The target is the tRNA threonylcarbamoyladenosine biosynthesis protein TsaE from Verrucomicrobiota.

Target sequence: MSILEELKAGICTGSAEETEALGARLAQALPDDVALALSGDLGSGKTTLVRGIAHGLGIRKSVTSPTYNIYTIYQGRRQLVHMDAYRLSDAHELDTLSIAEFLASPFLIAVEWPEHIPGFFEDYPCYSIELKLLEDHRHHLKLVQD

Starting minibinder sequence: DDPDAFPFLEIRRVRRDGRSYFAAEIETEDGDSYYLIFDARTADAVEVYDADDDGDLEDFFEILPPDPSNLKKLVRRIKREFRKFLRRLRR

The predicted pose of the binder on its target:
């Protein structure tokens, strides 16, 4: 069973290491040149999942939350673009589309807080994952759109 | 290397003395960090900082919330200056 099929059913992880391992598996399964929309509150594991994705792509640089960055681009086996839209708004959507000028196939664009820039996703095939922090401190991840 | 790929690129909006800039961070294969600074309104390349010798970005600029306004106008200049800078380092 592919990781995408497992995620459609929902996966619980009990540690950051498990979430990172999940990200590394996801990096291998996703098609080239897609966007990954990561929804969830603070502490839900979004950046941890992206760190795992980066590891799965062979990126050695530490992935940190990009809340104050417009975006960060890493190069591994695929280009990884990491965006945090928390502080962005609909008015910035045309300017955020300028990322296309920096893209080099094969790429993956990981977006935290994607609901703040919904128009961005019209130009890319998009996978959407919902992340939650459960009451027992486990994380739940579910692929809700592919 | 893909000539259109960036080995590492991080873009932030920053402010100094009331003026707004884009700060583009690059890293070399040796792990050295540099900041290329562009005026956010005119697109002029203003400064280059060596993070090891000159200091961190926060030592010279206030980091602003993300604001990609005018970034589209600057993209070709950023790409050109970044590639030019990388070629000088490879020498």
């Amino acid at each position: 069973m592919s990781i995408l099929e497992e995620l459609k059913a929902g996966i619980c992880t009990g540690s950051a290491e498990e979430t990172e391992a999940l990200g590394a598996r996801l990096a291998q399964a996703l098609p080239d040149d897609v966007a990954l929309a990561l929804s969830g509150d603070l502490g839900s594991g979004k950046t941890t999942l992206v760190r795992g994705i980066a590891h799965g792509l062979g990126i050695r640089k530490s992935v940190t939350s990009p809340t104050y960055n417009i975006y960060t681009i890493y190069q591994g086996r695929r280009q990884l673009v990491h965006m945090d839209a928390y502080r962005l708004s609909d008015a910035h959507e045309l300017d955020t589309l300028s990322i296309a000028e920096f893209l080099a196939s094969p790429f993956l664009i990981a977006v935290e807080w994607p609901e703040h820039i919904p128009g961005f996703f019209e130009d890319y095939p998009c996978y959407s994952i919902e992340l939650k922090l459960l009451e027992d401190h486990r994380h739940h991840l579910k692929l809700v759109q592919d | 290397d893909d000539p259109d790929a960036f080995p590492f690129l991080e873009i932030r909006r920053v402010r100094r003395d009331g003026r707004s800039y884009f700060a583009a961070e690059i890293e070399t294969e040796d792990g050295d960090s540099y900041y290329l600074i562009f005026d956010a309104r005119t697109a002029d390349a203003v400064e280059v900082y060596d993070a090891d010798d000159d200091g961190d970005l926060e030592d010279f600029f206030e980091i602003l919330p993300p604001d990609p306004s005018n970034l589209k106008k600057l993209v070709r200049r950023i790409k050109r200056e970044f590639r030019k800078f990388l070629r000088r380092l490879r020498r």

All structures and binding changes described here are computed predictions, not laboratory measurements.

## Trial 1

Leucine in place of the binder's Ile11, phenylalanine in place of Arg12, leucine in place of Glu27 and glutamate in place of Pro68: predicted binding deteriorates versus the starting design, which remains the baseline. No reliable complex emerges. Leucine cannot reproduce Glu27's salt bridge with target Lys61, and glutamate brings charge to where Pro68 meets target Leu88 and His92, but any of the substitutions could be responsible.

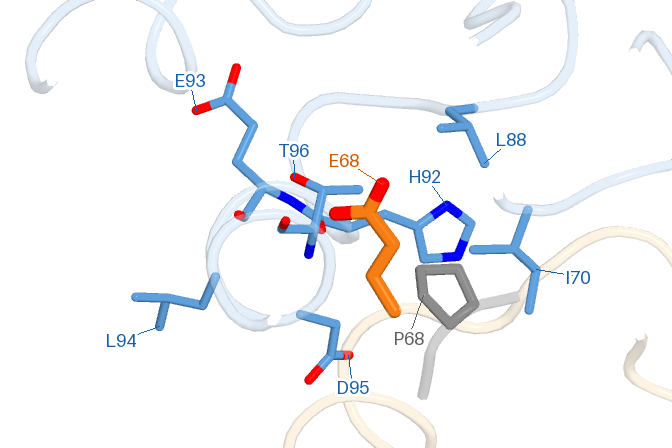
Glutamate in place of Pro68, overlaid on the earlier pose near target Leu88 and His92, with the old side chain gray, the new one orange and target residues blue. Each close-up shows one of several predicted models, with close polar atoms joined by dashes; the discussion ignores those that don't recur across predictions.

## Trial 2

The sequence containing serine in place of Pro66 and tyrosine in place of Leu71 is predicted to bind more loosely, and its placement is uncertain. In the baseline, Pro66 lies in a loop against target Tyr68, Asn69, Ile70 and Arg87, while the helical Leu71 touches target Tyr71. Serine may sacrifice both rigidity and nonpolar surface.

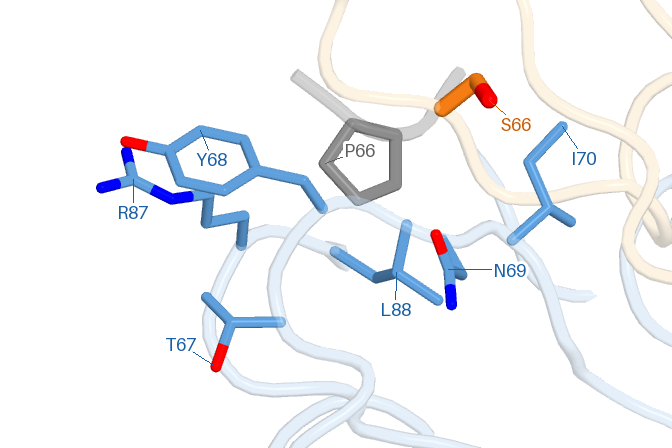
Serine in place of Pro66, overlaid on the earlier pose near target Tyr68, Ile70 and Arg87.

## Trial 3

The variant with arginine in place of Glu10, serine in place of Glu27 and glutamate in place of both Asn70 and Leu71 is dropped for weaker predicted binding. It cannot be positioned with confidence. Possible costs include disturbing Glu10's hydrogen bonds to target Asn69 and Thr72, losing the salt bridge, and putting charge beside target Tyr71.

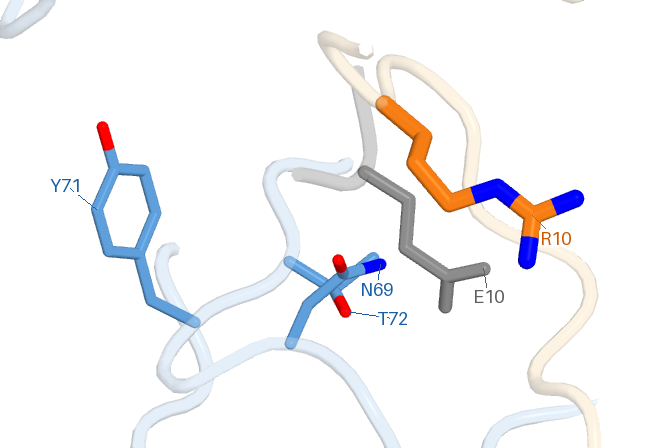
Arginine in place of Glu10, with target Asn69, Tyr71 and Thr72.

## Trial 4

Glutamate in place of Phe8, aspartate in place of Glu10, alanine in place of Arg13 and arginine in place of Lys72: modelled binding declines, leaving no dependable pose. Arg13 and Lys72 only graze the target in the baseline, whereas Phe8, on the first strand, rests against target Lys61, Thr72 and Tyr74. Removing its ring is a plausible cause.

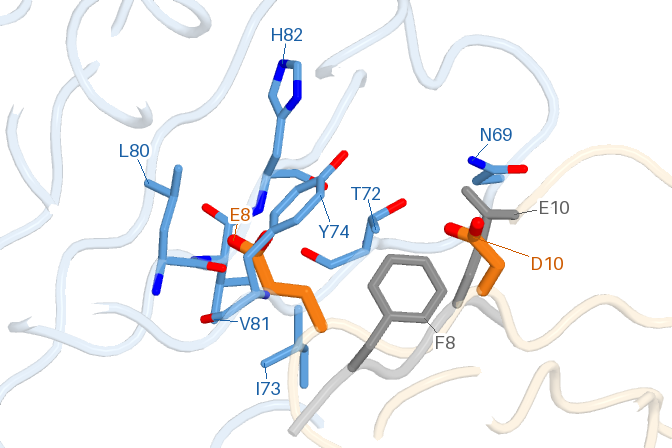
Glutamate in place of Phe8 and aspartate in place of Glu10, overlaid on the earlier pose near target Asn69, Thr72 and Tyr74.

## Trial 5

The sequence containing isoleucine in place of Pro66 and valine in place of Leu71 is expected to bind less tightly, with its contacts unresolved. Both positions stay nonpolar, which suggests that shape or backbone geometry matters at one or both.

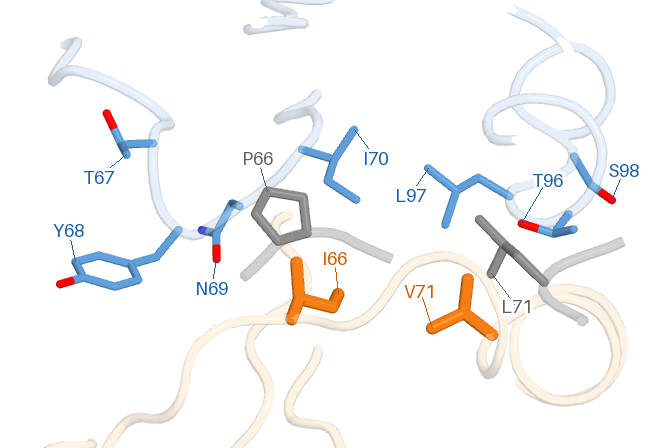
Isoleucine in place of Pro66 and valine in place of Leu71, with target Tyr68, Ile70 and Leu97.

## Trial 6

The variant with asparagine in place of Glu10 and lysine in place of Arg76 is predicted to bind better and becomes the baseline. Asn10 preserves the hydrogen bonds to target Asn69 and Thr72, so these apparently need no negative charge. On the helix, Lys76 reaches the oppositely charged target Glu101, whereas arginine has no consistent partner. Either change could supply the gain.

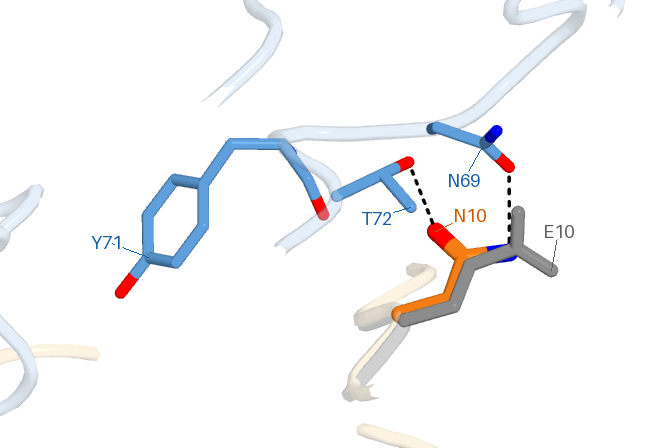
Asparagine in place of Glu10, with target Asn69, Tyr71 and Thr72.

## Trial 7

Arginine in place of Phe8 and methionine in place of Leu9: computed binding falls below the baseline. Met9 keeps leucine's contacts with target Ile73 and Phe102. Arg8 still touches target Thr72 and Tyr74 but leaves Lys61, perhaps through charge repulsion. Elsewhere, target Phe102 trades contact with binder Phe6 for Phe82, and binder Pro68 separates from target Leu88.

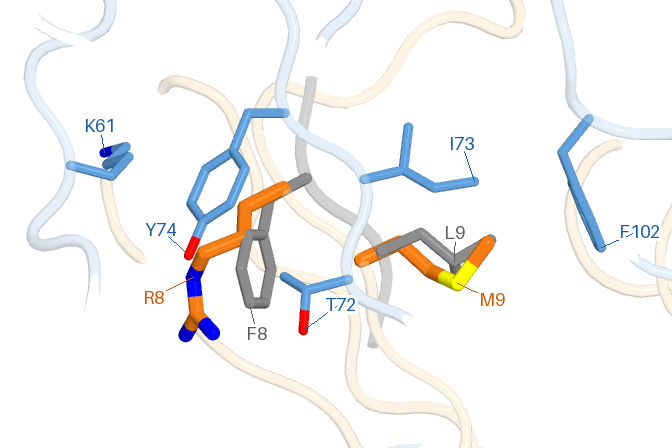
Arginine in place of Phe8 and methionine in place of Leu9, with target Lys61, Ile73, Tyr74 and Phe102.

## Trial 8

The sequence containing leucine in place of Ile63 and arginine in place of Pro66 is predicted to bind far more loosely. Both original loop residues lean on target Tyr68. A long, charged arginine may fit poorly in proline's compact site, although no trustworthy structure is available to confirm this.

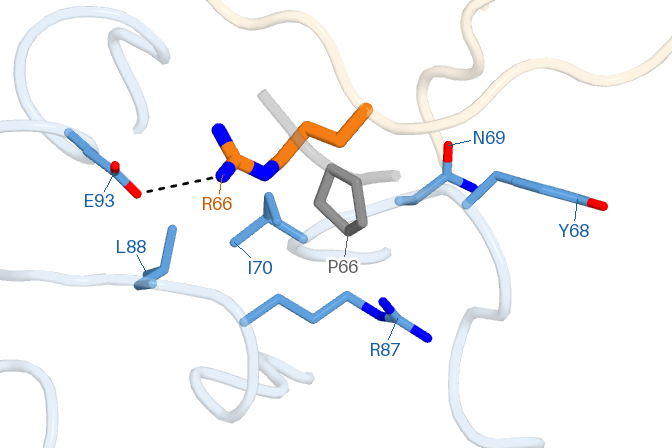
Arginine in place of Pro66, with target Tyr68, Asn69 and Arg87.

## Trial 9

The variant with lysine in place of Pro7 and arginine in place of Lys79 is discarded, with much poorer predicted binding and no settled pose. In the baseline, Pro7 pairs its backbone with that of target Gln75, while Lys79 hydrogen-bonds to the backbone of target Glu101 and lies against Phe102. The replacements could in principle do likewise, so these contacts leave the loss unexplained.

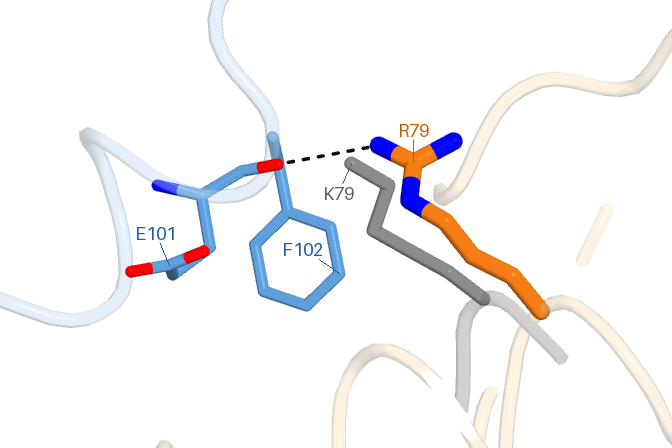
Arginine in place of Lys79, with target Glu101 and Phe102.

## Trial 10

Phenylalanine in place of Leu9 and tyrosine in place of Pro66: predicted binding deteriorates sharply, and the binder's position becomes uncertain. Aromatic rings may be too bulky where Leu9 meets target Ile73 and Phe102, or where Pro66 meets target Tyr68 and Arg87.

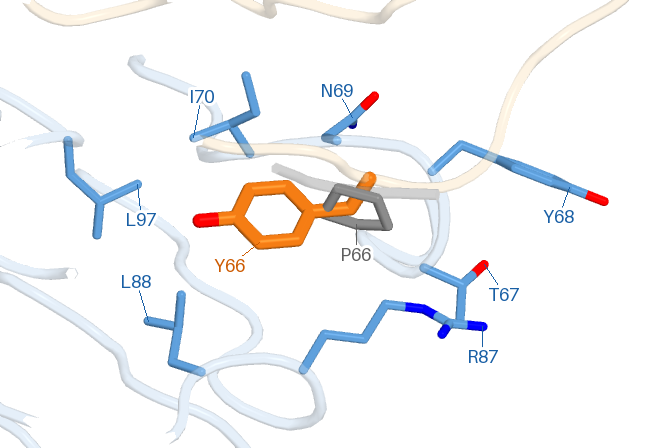
Tyrosine in place of Pro66, with target Tyr68, Ile70 and Arg87.

## Trial 11

The sequence containing glycine in place of Leu9 and lysine in place of Val75 is expected to bind much more weakly and yields no convincing complex. Both original side chains contact target Phe102, one from the strand and one from the helix. Deleting one and charging the other probably spoils this hydrophobic patch, and glycine may also loosen the strand.

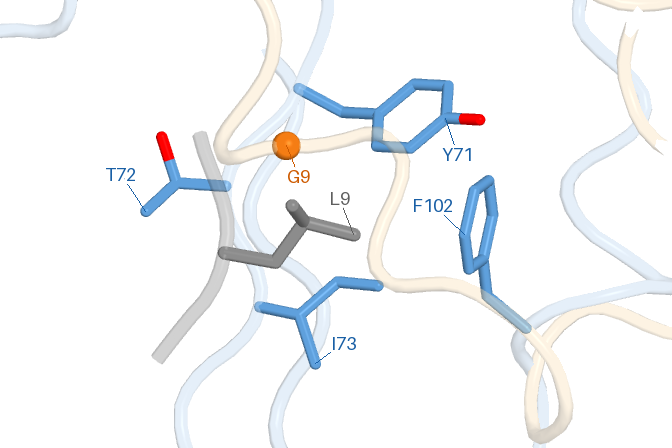
Glycine in place of Leu9, overlaid on the earlier pose near target Ile73 and Phe102.

## Trial 12

The variant with tyrosine in place of both Phe6 and Phe8, asparagine in place of Pro7 and leucine in place of Pro65 is kept as the new baseline, with far better predicted binding. Whereas Phe6 contacts target Phe102, Tyr6 lies against target Gln75 and hydrogen-bonds to it, a pairing suited to the more polar ring. Asn7 retains the backbone bond to target Gln75, and Tyr8 keeps phenylalanine's partners.

In the loop, Leu65 settles against target Tyr68 and Arg87, which the shorter proline only brushes. Positions 6 and 65 are therefore the likeliest contributors, though neither is tested alone.

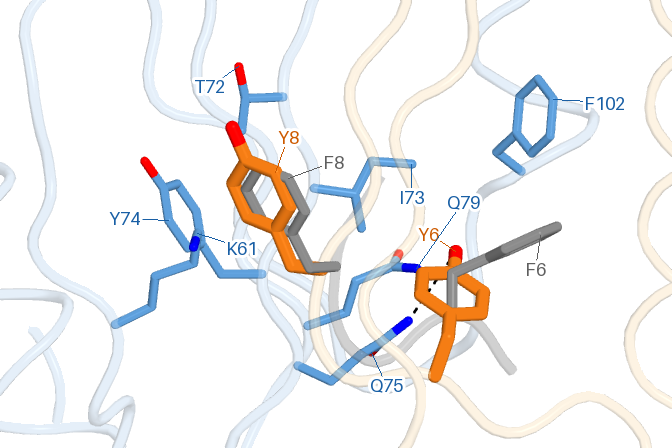
Tyrosine in place of Phe6 and Phe8, with target Lys61, Tyr74, Gln75 and Phe102.

## Trial 13

Lysine in place of Leu9, leucine in place of Arg12, valine in place of Phe22 and tyrosine in place of Leu64: modelled binding drops steeply, without a credible pose. Lysine would put charge beside target Ile73, while smaller side chains may forfeit Arg12's contact with target Tyr68 and Asn69 and Phe22's with target Ile70.

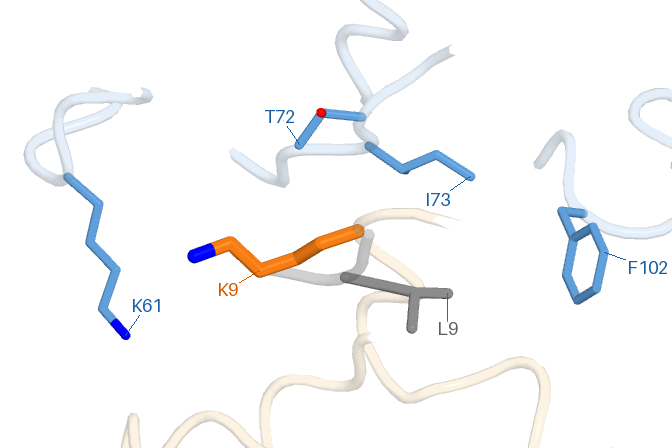
Lysine in place of Leu9, with target Ile73 and Phe102.

## Trial 14

The sequence containing tyrosine in place of Asp67 and leucine in place of Pro68 is predicted to bind far less tightly. Pro68 nestles against the nonpolar target residues Ile70, Leu88 and Leu97, but neither replacement holds a steady contact. The binder shifts, and although its Asn10 gains hydrogen bonds, Ile11 leaves target Phe102 and Ile63 leaves target Tyr68. The original loop may help to seat the whole binder.

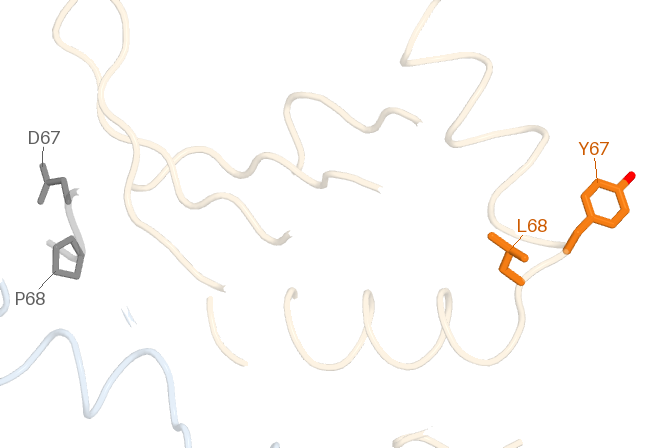
Tyrosine in place of Asp67 and leucine in place of Pro68, with the old binder overlaid on the new pose.

## Trial 15

The variant with glutamate in place of Asp44 and tyrosine in place of Phe82 is carried forward as the baseline, since predicted binding improves. Loop position 44 has no stable target contact before or after, and Tyr82, on the helix, meets target Phe102 as phenylalanine does. Binder Leu71 gains a backbone hydrogen bond to target Asp95, while Leu9 loses touch with target Phe102. The substituted residues' own contacts do not explain the gain.

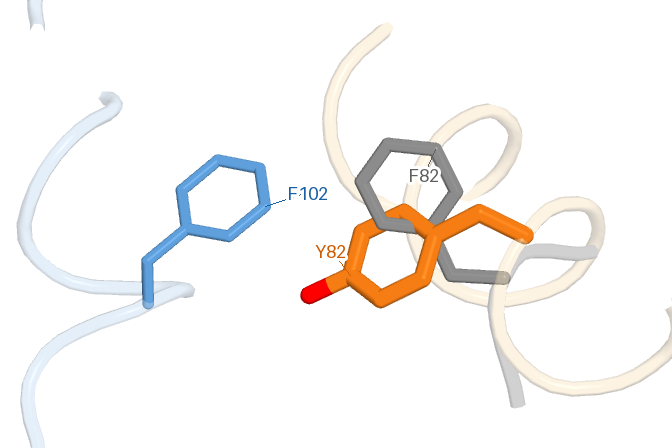
Tyrosine in place of Phe82, with target Phe102.

## Trial 16

Isoleucine in place of Pro68 and tyrosine in place of Leu71: computed binding worsens greatly. Ile68 stays on target Ile70 but exchanges Leu88, His92 and Asp95 for Glu93, Thr96 and Leu97. The new tyrosine hydrogen-bonds to target Tyr71 but lacks the backbone bond to Asp95. Binder Ile11 also loses its backbone bond and packing with target Tyr71, suggesting that the new contacts come at the expense of strand pairing.

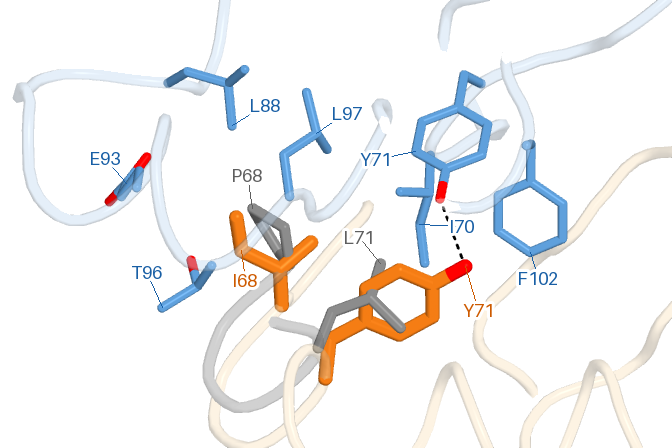
Isoleucine in place of Pro68 and tyrosine in place of Leu71, with target Ile70, Tyr71 and Leu97.

## Trial 17

The sequence containing histidine in place of Leu65 and valine in place of Leu71 is predicted to bind much more loosely. His65 keeps leucine's partners and adds a hydrogen bond to target Arg87. The shorter Val71, however, retains only target Ile70, losing Tyr71 and the backbone bond to Asp95. Nearby, binder Asn70 also releases target Asp95, and Pro68 leaves target Ile70 and His92. These losses probably outweigh the added bond.

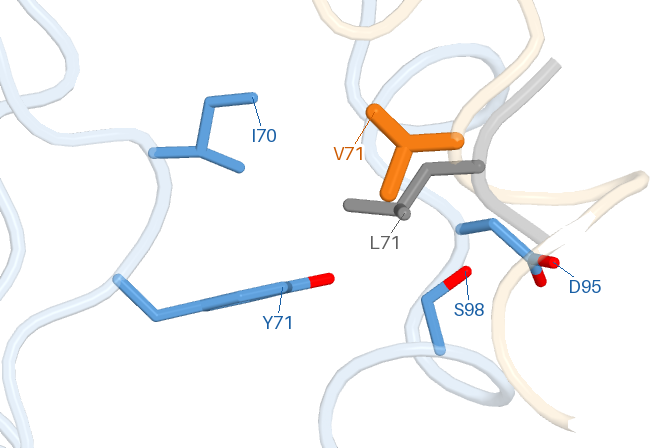
Valine in place of Leu71, with target Ile70, Tyr71 and Asp95.

## The resulting design

The best design comes from trial 15 and combines the substitutions of trials 6, 12 and 15. It is predicted to bind far better than the starting design, through a confidently modelled interface.

Final sequence: DDPDAYNYLNIRRVRRDGRSYFAAEIETEDGDSYYLIFDARTAEAVEVYDADDDGDLEDFFEILLPDPSNLKKLVKRIKREYRKFLRRLRR

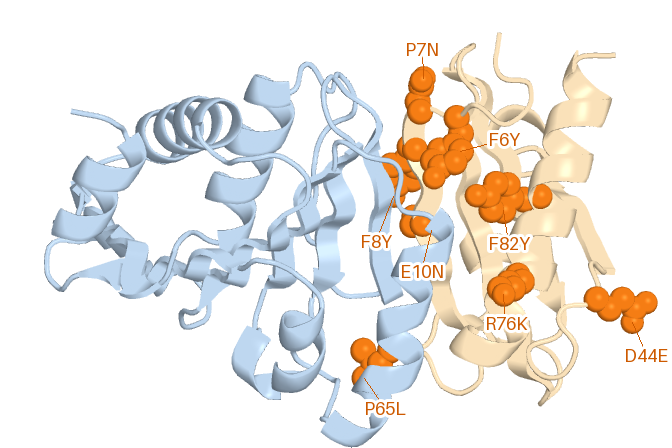
The final complex, with the target pale blue, the binder pale orange and side chains that differ from the start as orange spheres.

The predictions favor a binder strand whose positions 7, 9 and 11 pair with the target backbone between Ile70 and Gln75. The preferred strand has aliphatic Leu9 and Ile11, an aromatic ring at 8, and hydrogen-bonding side chains such as Tyr6 and Asn10, although Asn10 makes only packing contacts in the final model. From the next strand, Phe22 covers target Ile70 and the acidic Glu27 pairs with target Lys61.

In the loop, they favor nonpolar Ile63 and Leu65 against target Tyr68, with prolines at 66 and 68 beside target Ile70. On the helix, they favor leucine at 71 against target Ile70 and Tyr71, backbone bonds to target Asp95, Val75 and Tyr82 against target Phe102, and lysines at 76 and 79 near target Glu101.

The predictions disfavor variants that replace Pro66, Pro68, Leu9 or Leu71, even with other nonpolar residues, or that put charge at binder positions 8 or 75. Because every trial combines substitutions, these preferences are inferences rather than isolated effects.